Interviewer: The target is an Arf-GAP domain-containing protein from asterids, or possibly one domain of it: MAASRRLRELQGKPGNKVCVDCAQKNPQWASVSYGIFMCLECSGKHRGLGVHISFVRSVTMDSWSEIQLKKMESGGNDALNAYLSQHGITKETDIVAKYNTSAAAAYRDKIQALAEGRPWREPPVVKETISNSNVCESSPFSISESSSMLERILYKR

The starting binder is a 66-residue miniprotein: DIEEEIRKMLEKMSSQELDKAMMEEYEKFKKTGDFELFKKFERVYNEQRDKMYAEWFRKYGHLLQQ

Co-folded model of the target and the binder:
Amino acid sequence: MAASRRLRELQGKPGNKVCVDCAQKNPQWASVSYGIFMCLECSGKHRGLGVHISFVRSVTMDSWSEIQLKKMESGGNDALNAYLSQHGITKETDIVAKYNTSAAAAYRDKIQALAEGRPWREPPVVKETISNSNVCESSPFSISESSSMLERILYKR
Amino acid sequence: DIEEEIRKMLEKMSSQELDKAMMEEYEKFKKTGDFELFKKFERVYNEQRDKMYAEWFRKYGHLLQQ
Repeated sequence: MAASRRLRELQGKPGNKVCVDCAQKNPQWASVSYGIFMCLECSGKHRGLGVHISFVRSVTMDSWSEIQLKKMESGGNDALNAYLSQHGITKETDIVAKYNTSAAAAYRDKIQALAEGRPWREPPVVKETISNSNVCESSPFSISESSSMLERILYKR
Repeated sequence: DIEEEIRKMLEKMSSQELDKAMMEEYEKFKKTGDFELFKKFERVYNEQRDKMYAEWFRKYGHLLQQ
């Protein structure tokens, strides 16, 4: 249906009227990866993370597919921050550190599953790392996306 | 120059095609582990997105002057 109406309804929700990562009002940028709205400045930082961590779109300037709209409808700024808070990650946490966590990776999988109508199960406890702790040799690298595959194969860099 | 070849390919794409190509390149990266190619592709992808946003603003930005 009309993408602009669905996005406007989401933007009207109280939690979405303030950027997910700072205090800027009326965010016009979004990450479909988490179903969140963010200001221009934070959106730039998200684009620096890479599309595999955060897939950024402009509410006004981009075209929106049904799956992207479903991802936005599955999320919300307050929902993300509540989830991350349960894992010890505050709204004020640096964007690079915050979204490279295993908790953020789990949340991306949750949004994907909800948008596809699939069941989602919280993954096994993973403390603080985007780099998996069971690989001790070198870990300057994100590991959290290794959900259904052998973790080692996905993190060769 | 690989980035220039990527640029020639991506500049012909619509917004939806561009996004699909970027996600396909991520899937290839997951299989190959070629992080450097993925980074180069993403850099050019972001350049192309910025060109699209600039063009949109040139055409319609006056509608946001409220």

Where do they meet?

Designer: The binder's second and third helices cover the target's G50, V51, H52 and F55 loop, its helical R47, and a neighboring patch formed by W29, S58, M61 and D62. Every structure and binding outcome here is computed, not measured.

Interviewer: Each trial changes the working design, our best binder so far. How would it fare with Y53F?

Designer: Likely far worse. Binder Y53, in the third helix, rests against target W29, S58, M61 and D62 and hydrogen-bonds to D62. With phenylalanine, no reliable binding arrangement emerges, suggesting that the missing hydroxyl matters.

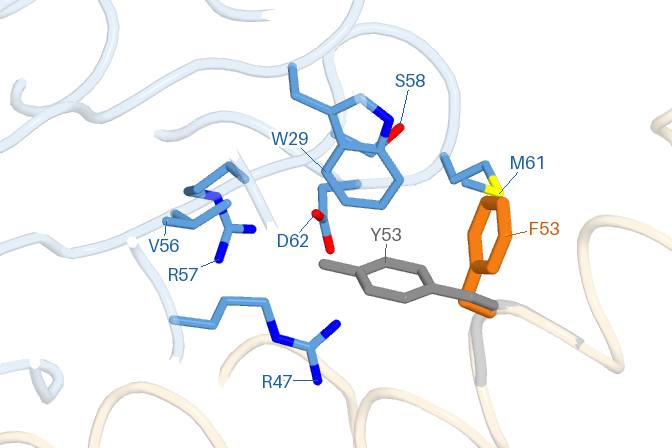
Y53F overlaid on the earlier pose near target W29, M61 and D62, with the old side chain gray, the new orange and target residues blue. Only one of the repeated predictions is pictured each time, with dashes for its possible hydrogen bonds; a bond that most other predictions lack is treated as absent in the text.

Interviewer: Does D50M+F57Y bind less well than the working design?

Designer: No, predicted binding is about equal, so we keep neither change. Methionine gives up binder D50's salt bridge to target R47, while binder position 57 makes no lasting contact either way. The binder shifts, and that bridge seems dispensable here.

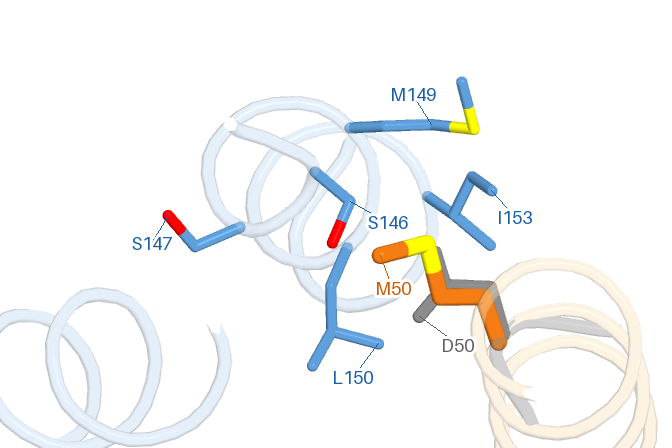
D50M, with the old binder overlaid on the new pose, near target M149, L150 and I153.

Interviewer: True or false: I2V+F35Y outperforms the working design.

Designer: False, they are predicted to roughly tie, and the working design stays. These positions, in the binder's first and third helices, have no steady hold on the target before or after.

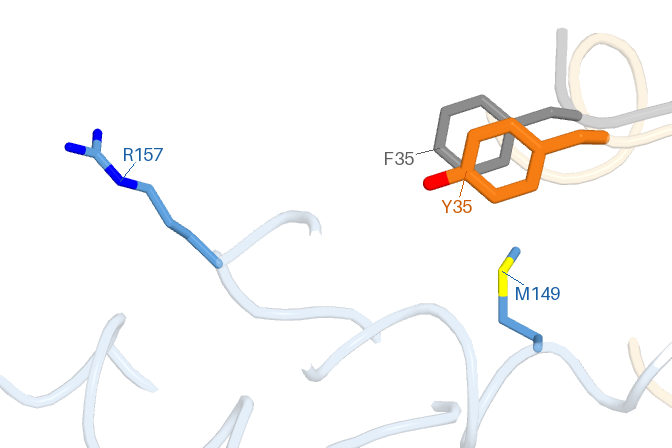
F35Y with target M149 and R157.

Interviewer: True or false: Y53I changes binding very little.

Designer: False, predicted binding deteriorates sharply, with no dependable placement on the target. Branched isoleucine offers neither the ring that covered the target's W29 patch nor the hydroxyl suited to its D62.

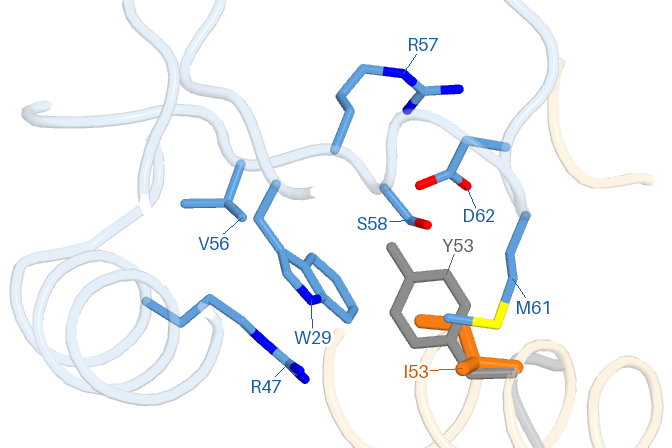
Y53I overlaid on the earlier pose near target W29, M61 and D62.

Interviewer: Is the effect of N46Q on affinity positive, negative or null?

Designer: Positive, in the prediction. Binder N46, in the third helix, had a backbone hydrogen bond with target R47. Glutamine both hydrogen-bonds to R47 and lies against it, so the extra reach plausibly helps, although binder D19 slips off target F55. N46Q joins the working design.

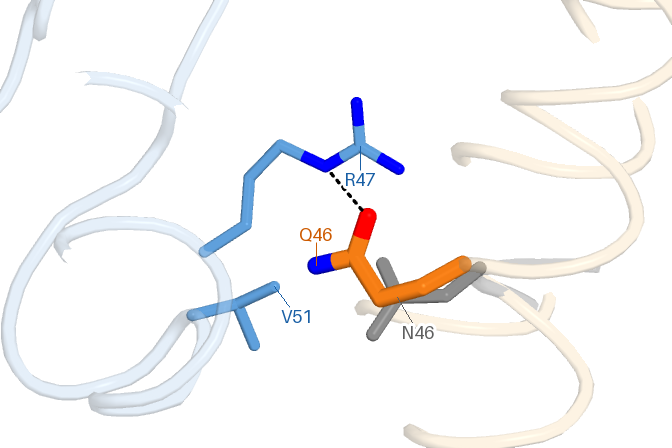
N46Q with target R47 and V51.

Interviewer: How would it fare with Q46W+F57Y?

Designer: Likely better, and both carry forward. Tryptophan loses the hydrogen bond but spreads across target R47 and V56, and a broad ring suits both arginine and valine. Binder Y57 makes no steady contact, so tryptophan is the likelier cause, though this trial cannot separate them.

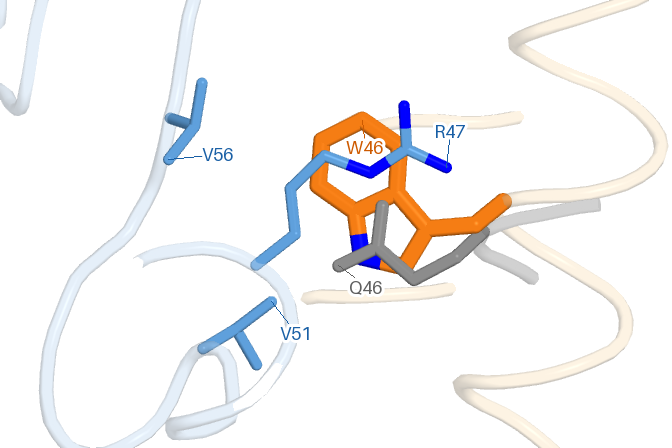
Q46W with target R47, V51 and V56.

Interviewer: Does E36D+E42D bind less well?

Designer: Yes, much less well, by prediction. Binder E42, in the third helix, nestles against target G50 and V51 and hydrogen-bonds to V51's backbone. Aspartate, perhaps too short, only grazes target R47, and binder F38 and Y45 lose contacts with the target loop. Binder position 36 stays out of the interface.

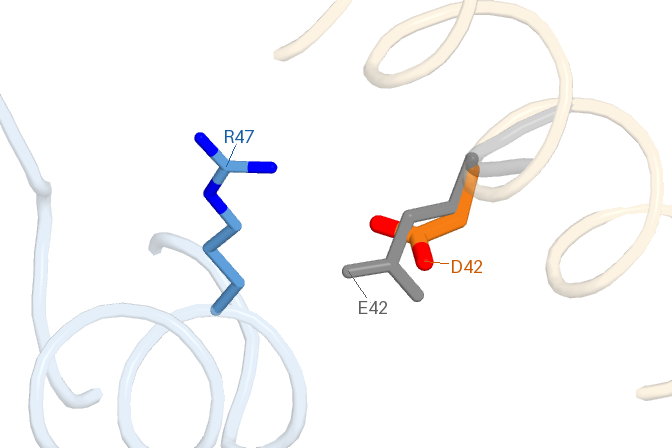
E42D, with the old binder overlaid on the new pose, near target R47.

Interviewer: True or false: D50E outperforms the working design.

Designer: False, it is expected to underperform. The binder shifts, but either acid forms the salt bridge to target R47, so the contacts don't explain the drop.

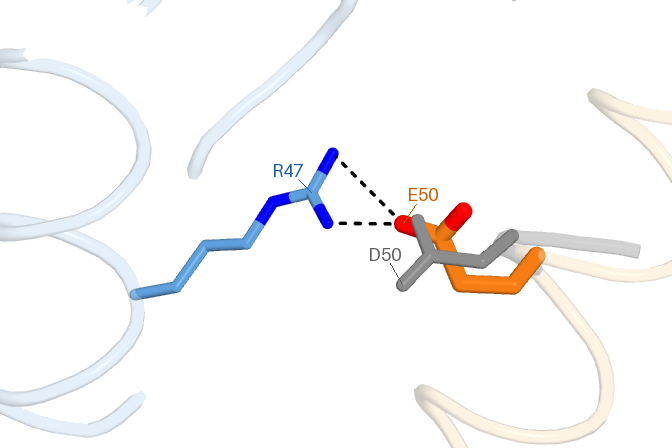
D50E with target R47.

Interviewer: True or false: E36D+E42R changes binding very little.

Designer: False, modelled binding falls steeply. Arginine hydrogen-bonds to the backbone of target G48 instead of V51, while binder F38 leaves target V51 and H52. Reversing the charge probably spoils the fit to this loop. Binder D36 again makes no steady contact.

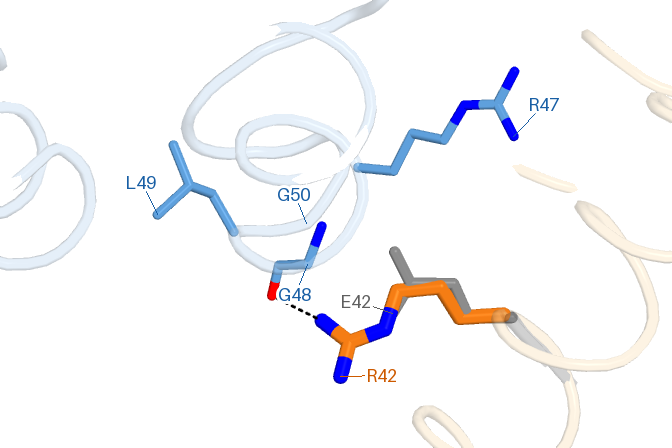
E42R, with the old binder overlaid on the new pose, near target R47, G48 and G50.

Interviewer: What effect does E42K+L64M have on affinity?

Designer: A strongly negative one, as computed. Lysine also swaps target V51 for G48's backbone, and binder F38 and Y45 lose their loop contacts. Binder M64, near the chain's end, merely brushes target T60.

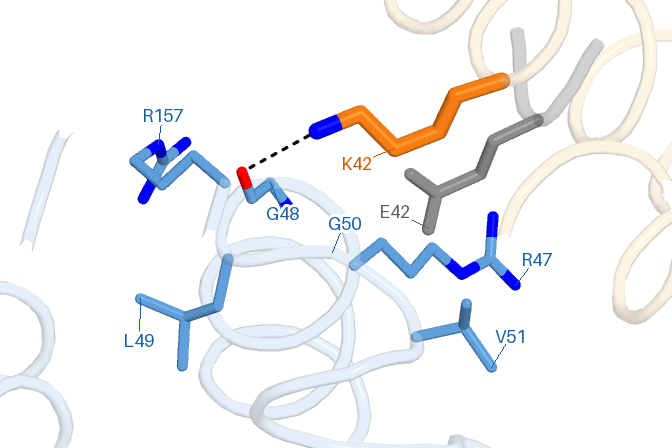
E42K with target G48, G50 and V51.

Interviewer: How would the binder fare with D19Q+E42D?

Designer: Likely far worse. In the second helix, glutamine trades binder D19's salt bridge with target R57 for contact with target F55 and a hydrogen bond to target Q68. Binder D42 again lacks the bond to target V51. Either loss could contribute.

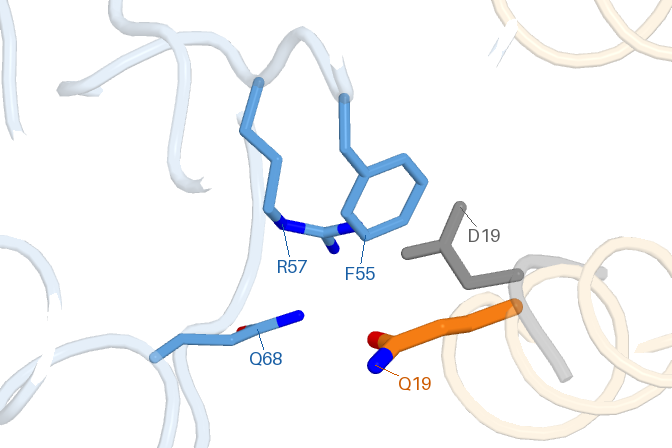
D19Q, with the old binder overlaid on the new pose, near target F55, R57 and Q68.

Interviewer: Does E42I+Y45D bind less well?

Designer: Yes, the prediction is much weaker. Isoleucine still touches target G50, but its side chain cannot hydrogen-bond. Aspartate removes the binder ring that lay against target F55, and binder R49's salt bridge to target D62 also disappears.

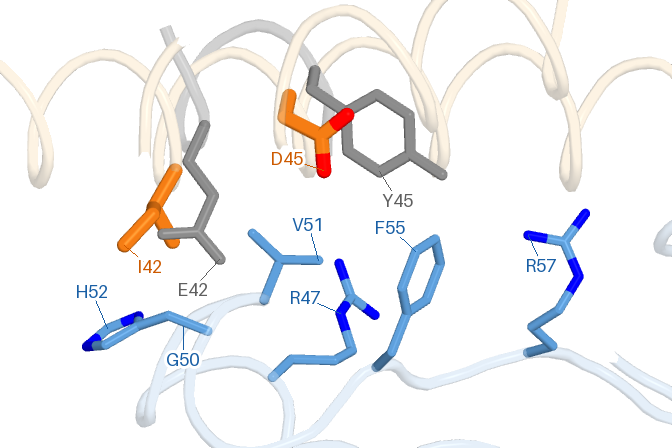
E42I+Y45D with target G50, V51 and F55.

Interviewer: True or false: F38Y+E42D outperforms the working design.

Designer: False, it is predicted to underperform. Binder F38 sat against target V51 and H52, which tyrosine only skims, and binder D42 holds nothing steadily. The drop is milder than in the other E42D trials, possibly because binder D19 and F35 pick up target F55 and F141, respectively.

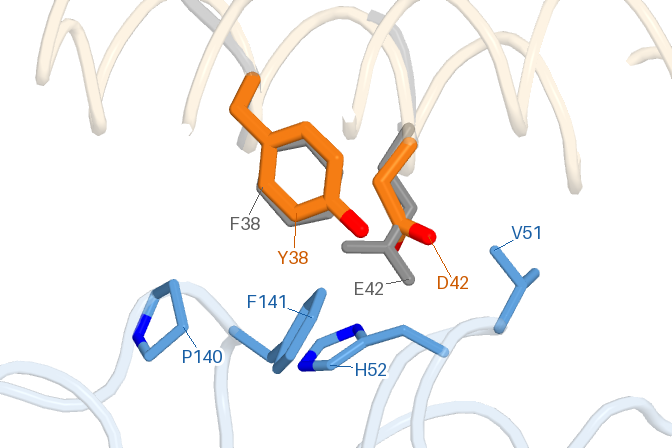
F38Y+E42D, with the old binder overlaid on the new pose, near target V51, H52 and F141.

Interviewer: True or false: W46P+L64A changes binding very little.

Designer: False, computed binding deteriorates badly, and no convincing complex forms. Proline removes the ring covering target R47 and V56 and tends to break helices. That makes it a likelier cause than trimming binder L64, which had no steady contact.

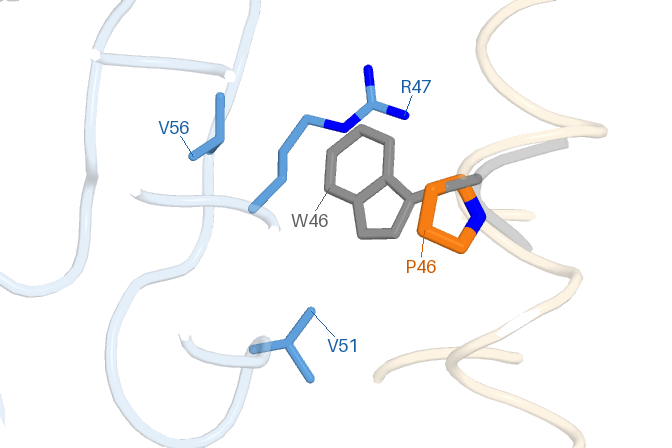
W46P overlaid on the earlier pose near target R47, V51 and V56.

Interviewer: Is the effect of E42V+L64P positive, negative or null?

Designer: Predicted to be strongly negative. Valine loses glutamate's hold on target G50 and V51 and just grazes target I143. Binder P64 makes no steady contact, though it could disturb the helix end.

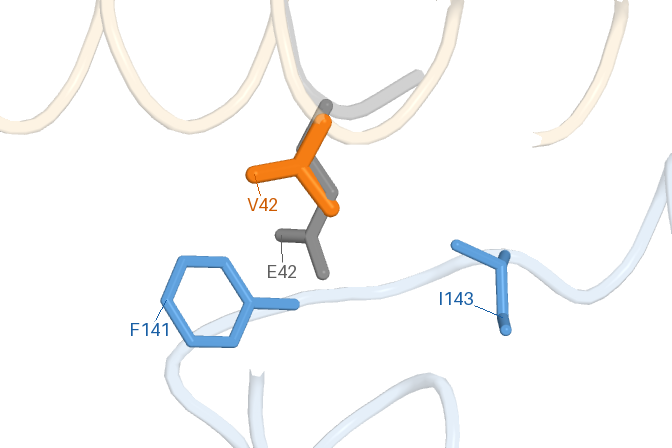
E42V, with the old binder overlaid on the new pose, near target F141 and I143.

Interviewer: How would the binder fare with D50M+Y53R?

Designer: Likely far worse, with no trustworthy docked position. Both the salt bridge to target R47 and the tyrosine on the target's W29 patch are removed. D50M was tolerated in an earlier pair, so suspicion falls on arginine, even though its charge might seem to suit target D62.

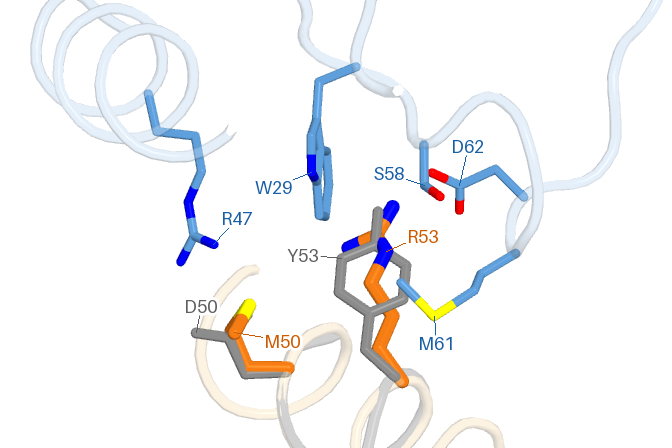
D50M+Y53R overlaid on the earlier pose near target W29, R47 and D62.

Interviewer: Does Y26T+H62Y bind less well?

Designer: No, it is predicted to bind better, and both changes are kept. Threonine, in the second helix, retains tyrosine's contact with target H52. Binder F29 now reaches H52 too, perhaps given room by the smaller residue, while binder F38 loses target V51. Binder position 62 has no steady contact either way, but neither change alone can claim the gain.

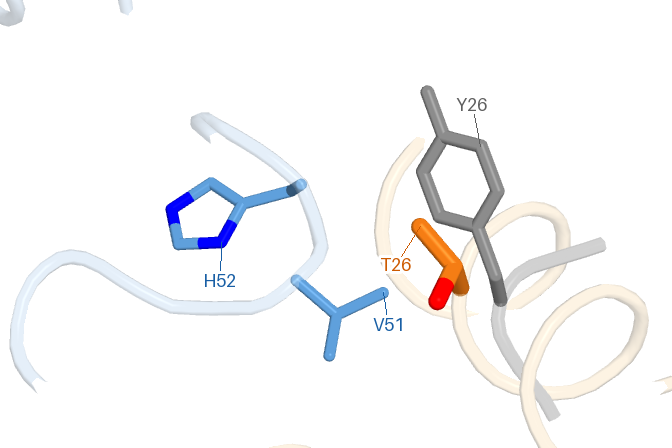
Y26T with target V51 and H52.

Interviewer: True or false: F35Y+Y45R outperforms the working design.

Designer: False, it is expected to fall far short. Binder Y45 lay against target F55 and hydrogen-bonded to target R57. Arginine loses both and puts a positive charge beside R57, probably causing repulsion. Binder position 35 loses only a faint touch on target H52.

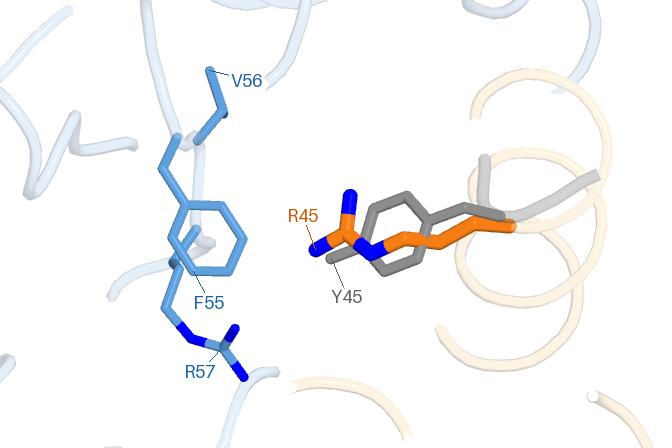
Y45R, with the old binder overlaid on the new pose, near target F55, V56 and R57.

Interviewer: Which design comes out best overall?

Designer: The one carrying Y26T+N46W+F57Y+H62Y, with a confidently modelled interface and far better predicted binding than the start: DIEEEIRKMLEKMSSQELDKAMMEETEKFKKTGDFELFKKFERVYWEQRDKMYAEWYRKYGYLLQQ

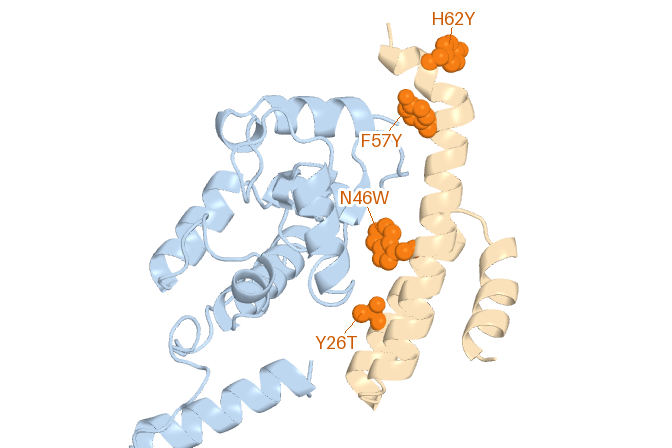
The final complex, with the target pale blue, the binder pale orange and side chains that differ from the start as orange spheres.

Interviewer: What does this target want from a binder?

Designer: The predictions favor tyrosine at binder position 53, combining a ring on the target's W29 patch with a hydroxyl for its D62. They favor glutamate at 42 for target V51's backbone: every replacement fared worse, though each came with another change. They also favor tryptophan at 46 over target R47 and V56, and tyrosine at 45 against target F55 and R57.

Around these, binder T26, F29 and F38 meet target H52, while binder M22, M23 and W56 give hydrophobic cover to target V51, F55 and M61, respectively. Binder D19, R49 and D50 supply salt bridges, though the last seems optional.

The predictions argue against replacing binder Y53 or E42, lengthening D50 to glutamate, putting proline within the third helix, or adding positive charge beside target R57.